A minibinder against a bacterial HEPN AbiU2-like protein

The surface covered by the binder was an exposed strand edge on a bacterial HEPN AbiU2-like domain-containing protein, with hydrophobic side chains on one flank and a pair of arginines on the other.

Target sequence: MPELDFMTRSDIESAIRRIDELFACQIFTQANSRHVLFRAAFIELLIALRDLMYKTEAFSSRINFDDDVKKLARVNDVSDLIKYVRDALCHPDSENHYIEAGMKATFNVAFGRCNLLSIGDFVQASLYEDDICFFFGSHGIYLQRHVVRAFNEAKAKLQPLLAVPL

Starting binder, 90 residues: MKLVFEVTMSSDDFNEFMNSVAEALFGHSEDVDIDIEITVSVNDDGDAVVRLVIDFDDDDDGDDDDIEEAARELLREFREIYAEFRERDR

A model of the two together, with the target as the first chain:
């Protein structure tokens, strides 16, 4: 098992703290869906989580569960999904947003279970009453089932490395 | 510029309403950039709350009138769709 150098350990601990703080402020709720920082907080969450998951793969093992992950556009597991979503959030002109030539769906959100958009093969549907789904093209990412679970798995994989005294 | 359309409807009407919205969005073919943001939630009464935001660039280059006209036409389409469900439910 590779050892963490000081800078890498500091980066990991900072990302974990940032993600914990984002969850603790409870912005990701239906009541806050119109909050000016709702989208910005989600962007920050995905940036920090993607970095954490990259380090988790480099120093431990890939987080590769694929429950509720649609296998399109080179997405095969949750690590690919989180990368796809982070890239979409950071690139507003990305093909990941287009639903029609000249028309983009840039930040579609379902609180609970619904079929949000469905025409032909293009589908944005949330399957769970107890979760929040964010949509980017045909991909959906669940706050609890994907983001929180991936974060918890990353923390669990990195904990043995973080427990070693400097 | 943001145009906001927010409506509440029974869960029984929701899927058919969203199918009509999807047809309007996918049938819309224009040479202008329009961004759509859709938020769906359920209120305390169990009704669906649908918020649609039409976001477009309205800077001062002569194309803004065409983009604004297209965005407002889309908003009128959403209003007409909703009005049909309200009339049906009487």
């Amino acid at each position: 098992m590779p050892e963490l150098d000081f800078m890498t350990r500091s980066d990991i601990e900072s990302a974990i703290r940032r993600i914990d703080e984002l969850f603790a402020c409870q912005i990701f709720t239906q009541a806050n869906s119109r909050h000016v920082l709702f989208r910005a907080a989600f962007i920050e969450l995905l940036i920090a989580l993607r970095d954490l998951m990259y380090k988790t793969e480099a120093f431990s093992s890939r987080i590769n569960f694929d429950d509720d992950v649609k296998k399109l556009a080179r997405v095969n597991d949750v690590s690919d999904l989180i990368k796809y979503v982070r890239d979409a959030l950071c690139h507003p002109d990305s093909e990941n947003h287009y639903i029609e030539a000249g028309m983009k769906a840039t930040f579609n959100v379902a609180f609970g279970r619904c079929n949000l958009l469905s025409i032909g093969d293009f589908v944005q549907a949330s399957l769970y009453e107890d979760d929040i789904c964010f949509f980017f093209g045909s991909h959906g990412i669940y706050l609890q089932r994907h983001v929180v679970r991936a974060f918890n798995e990353a923390k669990a994989k990195l904990q043995p490395l973080l427990a070693v005294p400097l | 510029m943001k145009l906001v359309f927010e409506v509440t409807m029974s869960s029984d009407d929701f899927n058919e309403f969203m199918n009509s919205v999807a047809e309007a969005l996918f049938g819309h073919s224009e040479d202008v950039d329009i961004d759509i943001e859709i938020t769906v939630s359920v209120n305390d009464d169990g009704d669906a709350v649908v918020r649609l935001v039409i976001d477009f660039d309205d800077d001062d280059d002569g194309d803004d009138d065409d983009i604004e006209e297209a965005a407002r036409e889309l908003l009128r389409e959403f209003r007409e769709i909703y009005a049909e469900f309200r009339e049906r439910d009487r």

The binder's second strand, from Ile34 to Val42, ran alongside the target's Gly102 to Phe111, joined to it by backbone hydrogen bonds. Its first helix lay over the target's Met103, Cys114 and Ile119, and its Glu6, Asp35 and Glu37 formed salt bridges with the target's Arg34, Lys104 and Arg39, respectively. All structures and binding outcomes here were computed, and none was measured. Each candidate was built on the working design, the best so far, and compared with it.

The first candidate changed leucine 25 to phenylalanine and valine 32 to threonine. Binding was predicted to be strongly disfavoured. Leu25, in the binder's first helix, had rested on the target's Met103, while Val32, in a loop, had grazed the target's Gly102. The variant could not be placed reliably. The ring may have fitted poorly, but neither edit was tested alone.

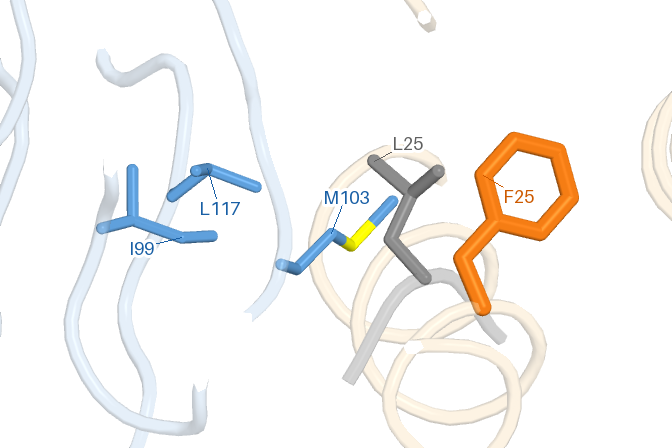
Leucine 25 to phenylalanine near the target's Ile99, Met103 and Leu117, with the old side chain gray, the new one orange and target residues blue. The close-ups each come from a single predicted structure, whose polar contacts are dashed; a bond that most other predictions lack is treated as absent in the text.

Next came phenylalanine 26 to valine, and the computed verdict was beneficial. The smaller side chain still reached the target's Ile119 from the first helix. The binder's Val32 settled against the target's Gly102, although its Ile34 lost backbone hydrogen bonds to the target's Gly102 and Lys104. The ring was apparently dispensable, though these contacts did not explain the gain. This became the working design.

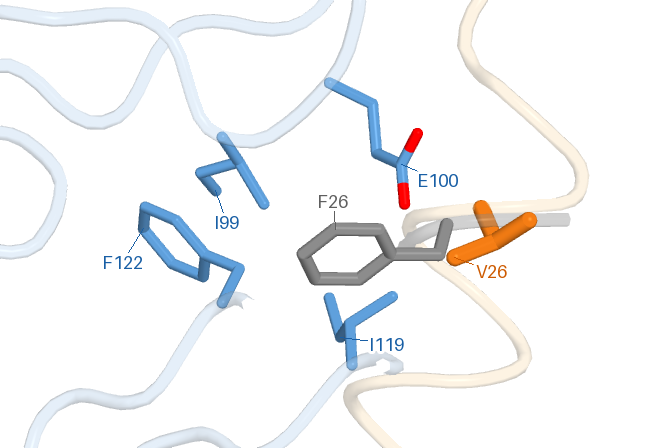
Phenylalanine 26 to valine beside the target's Ile99, Glu100, Ile119 and Phe122.

With valine 40 to isoleucine, predicted binding got much worse. Both residues, in the binder's second strand, made backbone hydrogen bonds to the target's Val109 and Phe111 and lay against its Cys114 and Leu116. The edit added only a methylene, and the unchanged contacts left the loss unexplained.

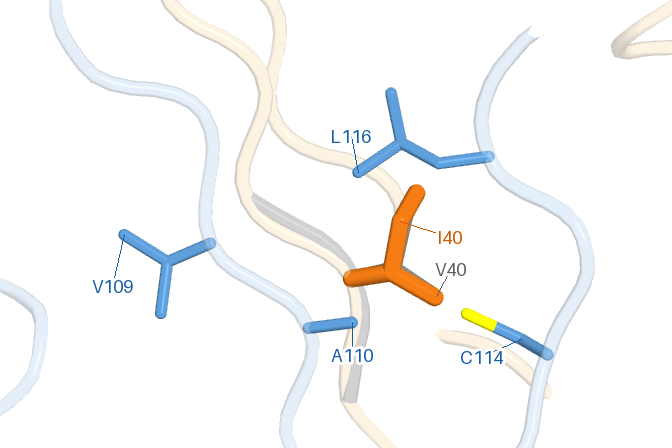
Valine 40 to isoleucine among the target's Val109, Ala110, Cys114 and Leu116.

Phenylalanine 14 to glutamine, together with methionine 18 to tyrosine, read as a probable large loss in affinity. Both new helix residues hydrogen-bonded to the backbone of the target's Asn115, and the tyrosine leaned on its Asn115 and Leu116, which the methionine had only brushed. However, the binder lost the packing of Phe14 on the target's Cys114 and of Val26 on the target's Ile119. Polar bonds may have been poor compensation for that hydrophobic cover.

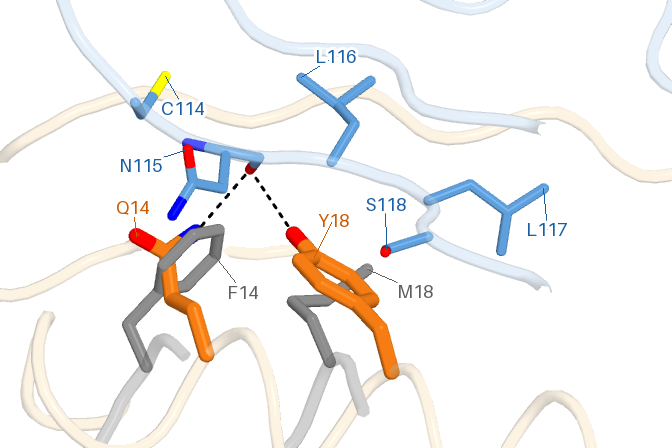
Phenylalanine 14 to glutamine and methionine 18 to tyrosine along the target's Cys114 to Ser118.

Alanine 22 to tyrosine was modelled as a sharply affinity-reducing change. The alanine had sat on the target's Ile119, and the tyrosine reached its Ile99 and Leu117 as well. Meanwhile the binder's Phe14, Val26 and Val32 all lost their packing, suggesting that the bulky ring propped the helix away from the surface.

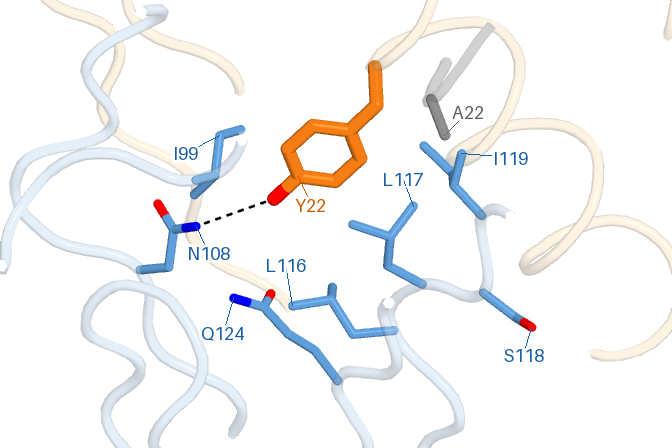
Alanine 22 to tyrosine near the target's Ile99, Leu117 and Ile119.

The candidate with leucine 25 to lysine and aspartate 31 to serine was predicted to be a far weaker binder. Leu25 had lightly touched the target's Ile99, Met103 and Leu117, and Asp31 had skimmed its Gly102. No dependable complex emerged. Putting a charge against that greasy patch was a plausible cause, though the serine could have contributed.

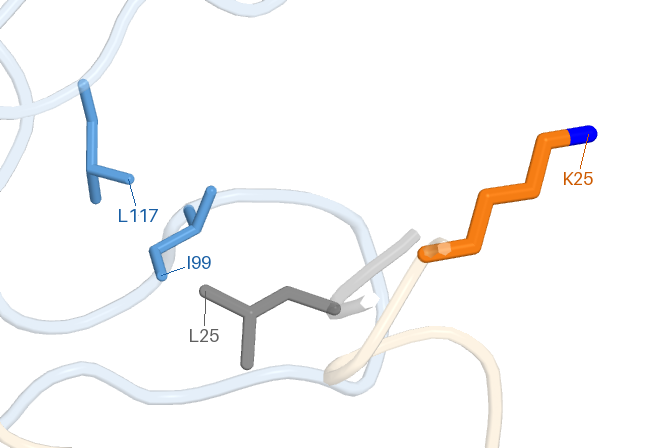
Leucine 25 to lysine, laid onto the earlier design's pose, near the target's Ile99 and Leu117.

Under aspartate 35 to lysine with glutamate 37 to aspartate, the modelled interaction was disfavoured. On the binder's second strand, Lys35 replaced the salt bridge to the target's Lys104 with a meeting of like charges. Asp37 hydrogen-bonded to the target's Thr106 and Phe107 but, being shorter, no longer paired with its Arg39. Either lost bridge could have mattered.

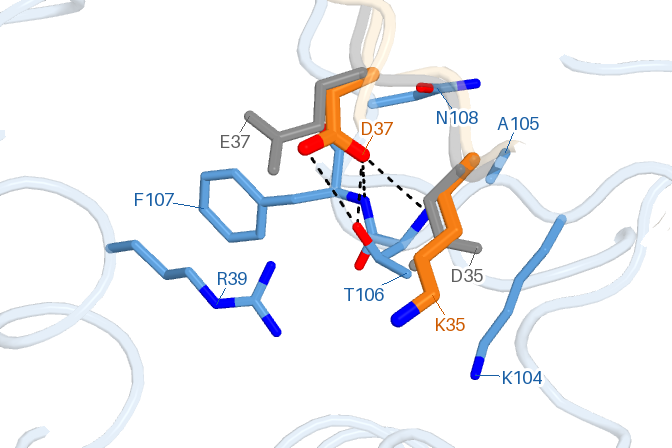
Aspartate 35 to lysine and glutamate 37 to aspartate near the target's Arg39, Lys104, Thr106 and Phe107.

For alanine 22 to aspartate with isoleucine 36 to leucine, the computed verdict was detrimental. Asp22 kept touching the target's Ile119, added its Leu117 and hydrogen-bonded to its Ser118 backbone, but this put a carboxylate among hydrophobic groups. Leu36 preserved the strand pairing while losing the isoleucine's contact with the target's Met103. Both were plausible costs, which new contacts elsewhere apparently did not offset.

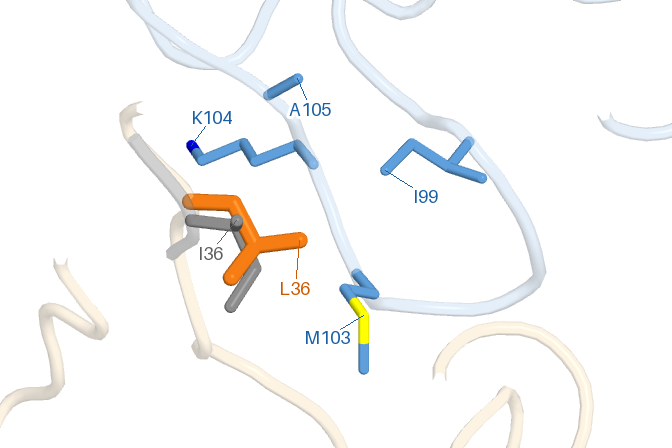
Isoleucine 36 to leucine beside the target's Ile99, Met103, Lys104 and Ala105.

With glutamate 6 to lysine, predicted binding stayed about where it was. The salt bridge from the binder's first strand to the target's Arg34 disappeared, and the lysine found no lasting partner. That bridge may have been worth little, or new contacts from the binder's helix to the target's Glu100 and Leu116 may have compensated. The edit was not kept.

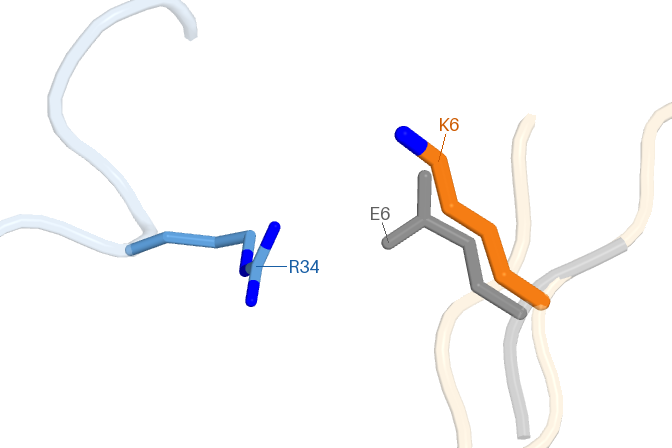
Glutamate 6 to lysine near the target's Arg34.

Aspartate 31 to glutamate, paired with aspartate 35 to lysine, probably cost a great deal of affinity according to the prediction. Glu31 gave up the aspartate's faint contact with the target's Gly102, and Lys35 again faced the target's Lys104. Repulsion there would fit both candidates carrying this lysine, although neither isolated it.

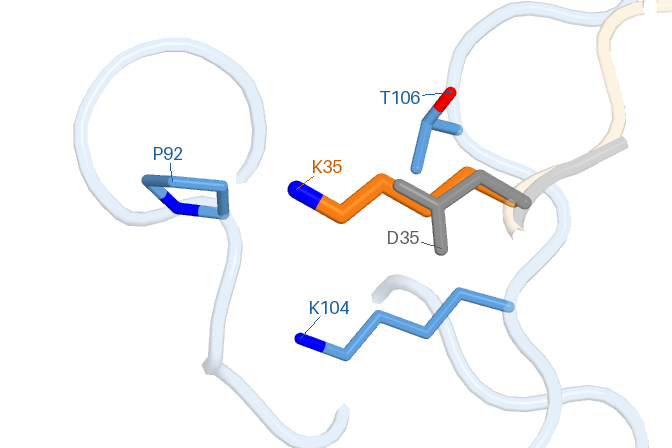
Aspartate 35 to lysine near the target's Pro92, Lys104 and Thr106.

Glutamate 37 to valine, on its own, was computed to reduce affinity severely. The glutamate had lain against the target's Phe107 while pairing with its Arg39, and without it no convincing binding mode was found. Valine generally suits a strand, so the missing charge and reach were the likelier problem, consistent with the earlier aspartate.

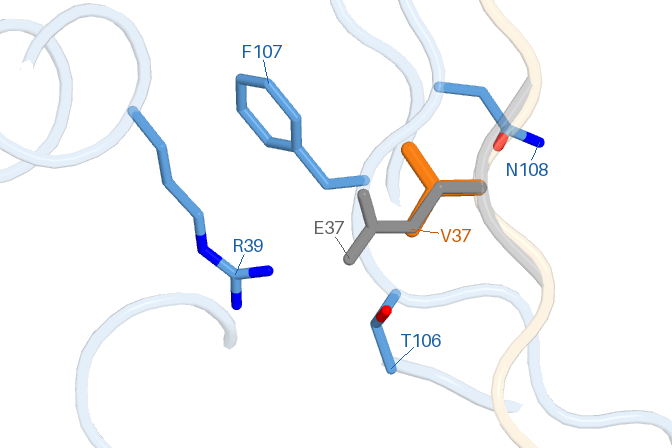
Glutamate 37 to valine near the target's Arg39, Thr106, Phe107 and Asn108.

Serine 29 to glycine gave what was predicted to be an about equally effective binder. Both residues, late in the first helix, only skirted the target's Ala101, Gly102 and Met103, so the hydroxyl seemed to contribute little. The working design stood.

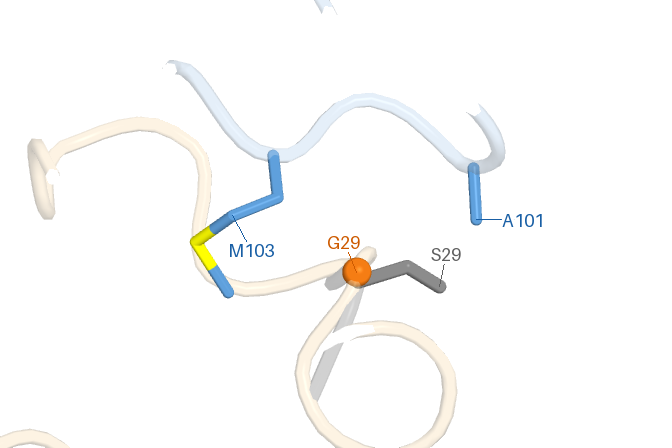
Serine 29 to glycine beside the target's Ala101 and Met103.

Under leucine 25 to glycine, binding was expected to be heavily disfavoured. The leucine's light contacts with the target's Ile99, Met103 and Leu117 gave way to no trustworthy pose at all. This single edit showed that the position mattered more than its contacts implied, perhaps because leucine both filled space and stabilised the binder's helix.

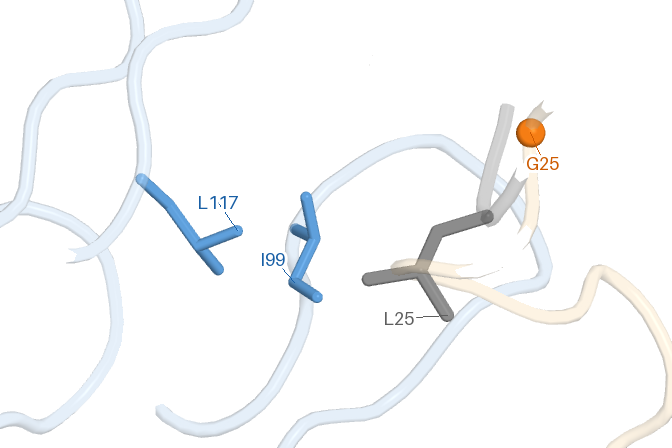
Leucine 25 to glycine, laid onto the earlier design's pose, near the target's Ile99 and Leu117.

Leucine 25 to alanine with isoleucine 38 to proline was computed to be highly detrimental. Ile38 had hydrogen-bonded through its backbone to the target's Asn108 and Val109 and covered its Leu116 and Leu117. Proline lacks the amide hydrogen used in strand pairing, and alanine removed most of the leucine side chain. Either might explain why the complex could not be modelled with confidence.

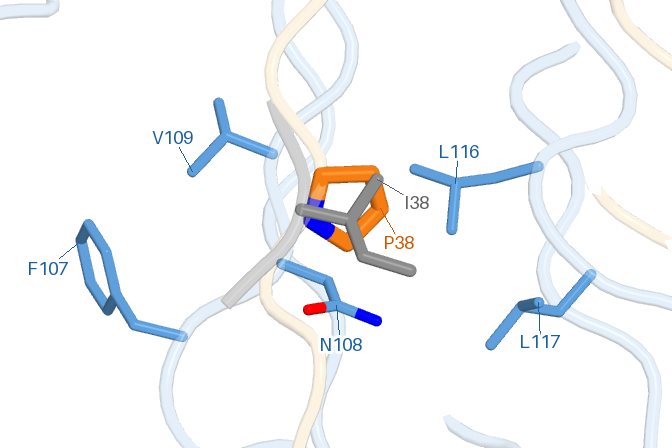
Isoleucine 38 to proline, laid onto the earlier design's pose, near the target's Asn108, Val109, Leu116 and Leu117.

When serine 29 to asparagine was combined with isoleucine 36 to tryptophan, predicted binding became far worse. Ser29 had been peripheral, whereas Ile36 had met the target's Met103 and paired with its Lys104 and Thr106 backbone. The variant's placement was uncertain. Crowding by the indole seemed the likelier cause, without excluding the asparagine.

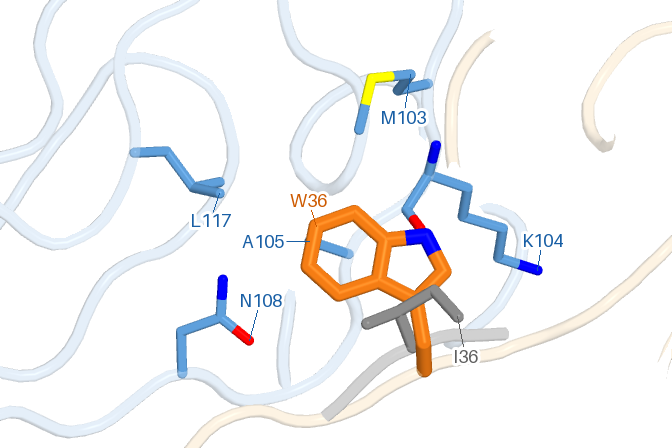
Isoleucine 36 to tryptophan among the target's Met103, Lys104, Ala105, Asn108 and Leu117.

Serine 41 to isoleucine with leucine 74 to serine read as a probable gain in affinity. Like the serine before it, Ile41 lay against the target's Gln30 and Phe111, but it offered the ring more nonpolar surface and suited the binder's strand. Position 74, in the second helix, had no regular target contact before or after. The binder also gained packing from Phe14 to the target's Leu116 and from Val26 to the target's Met103, while losing a few other contacts. Both edits entered the working design, with the credit unassigned.

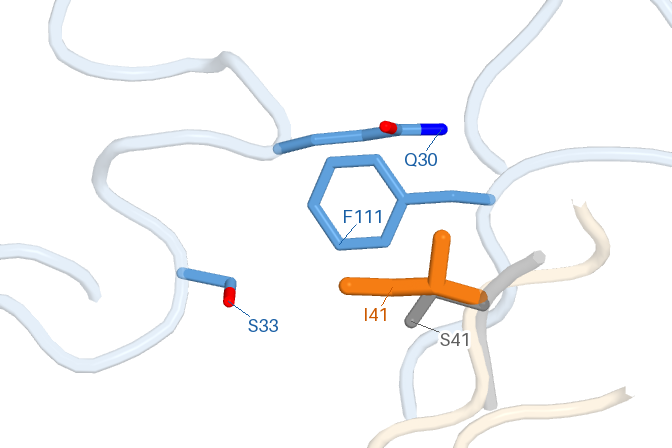
Serine 41 to isoleucine beside the target's Gln30, Ser33 and Phe111.

On this background, valine 40 to isoleucine was modelled as roughly affinity-neutral. The backbone bonds held, while the side-chain contact moved from the target's Ala110 to its Cys114 and Leu116. The earlier penalty thus seemed to depend on context rather than on a strict size limit. Valine was retained.

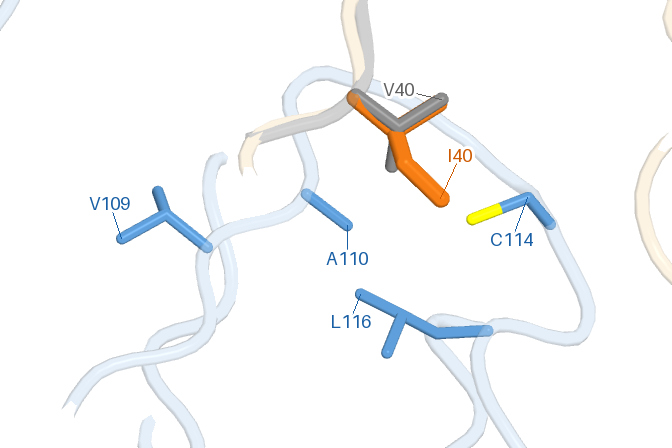
Valine 40 to isoleucine with the target's Val109, Ala110, Cys114 and Leu116.

The candidate with serine 10 to lysine and aspartate 35 to isoleucine was predicted to be a stronger binder. Position 10, in the first strand, made no persistent target contact either way. In the working design, Asp35 had hydrogen-bonded to the target's Thr106 and no longer bridged to its Lys104. Ile35 gave up that bond but still lay on both residues, plausibly suiting their nonpolar portions. The binder's Asn15 also gained a hydrogen bond to the target's Ser118, and its Ile36 reached the target's Ile99. Both edits were kept, though their effects were not separated.

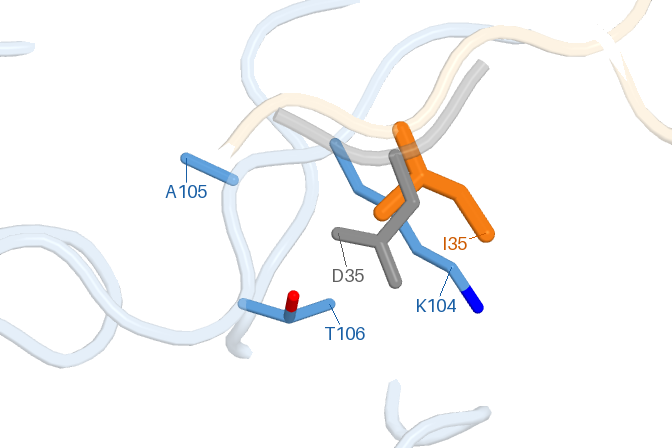
Aspartate 35 to isoleucine against the target's Lys104, Ala105 and Thr106.

That candidate was the best overall, with a confidently modelled interface and far better predicted binding than the start. It carried serine 10 to lysine, phenylalanine 26 to valine, aspartate 35 to isoleucine, serine 41 to isoleucine and leucine 74 to serine.

Final binder: MKLVFEVTMKSDDFNEFMNSVAEALVGHSEDVDIIIEITVIVNDDGDAVVRLVIDFDDDDDGDDDDIEEAARESLREFREIYAEFRERDR

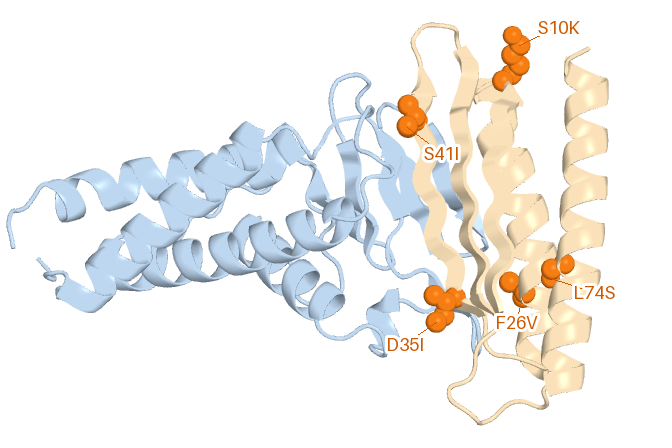
The final complex, with the target pale blue, the binder pale orange and side chains that differ from the start as orange spheres.

For this target, the predictions favoured an unbroken binder strand from positions 34 to 42, paired with the target's Gly102 to Phe111 and rich in beta-branched side chains. The binder's Ile36 and Ile38 covered the target's Ile99, Met103, Leu116 and Leu117, with valine the safer choice at 40. Isoleucines at 35 and 41, each introduced with another edit, lay on the target's Lys104 and Phe111, respectively. The charge to keep was the binder's Glu37, long enough to reach the target's Arg39, whereas its Glu6 was replaceable.

On the binder's helix, the predictions favoured leucine at 25 and valine at 26 over the target's Met103 and, less directly, a small alanine at 22 against the target's Ile119 and phenylalanine at 14 on the target's Cys114. They argued against shrinking Leu25 or removing the acid at 37, and against bulk at 22. On the evidence of paired edits, they also discouraged a ring or charge at 25, an acid at 22, lysine at 35, leucine or tryptophan at 36 and proline within the pairing strand.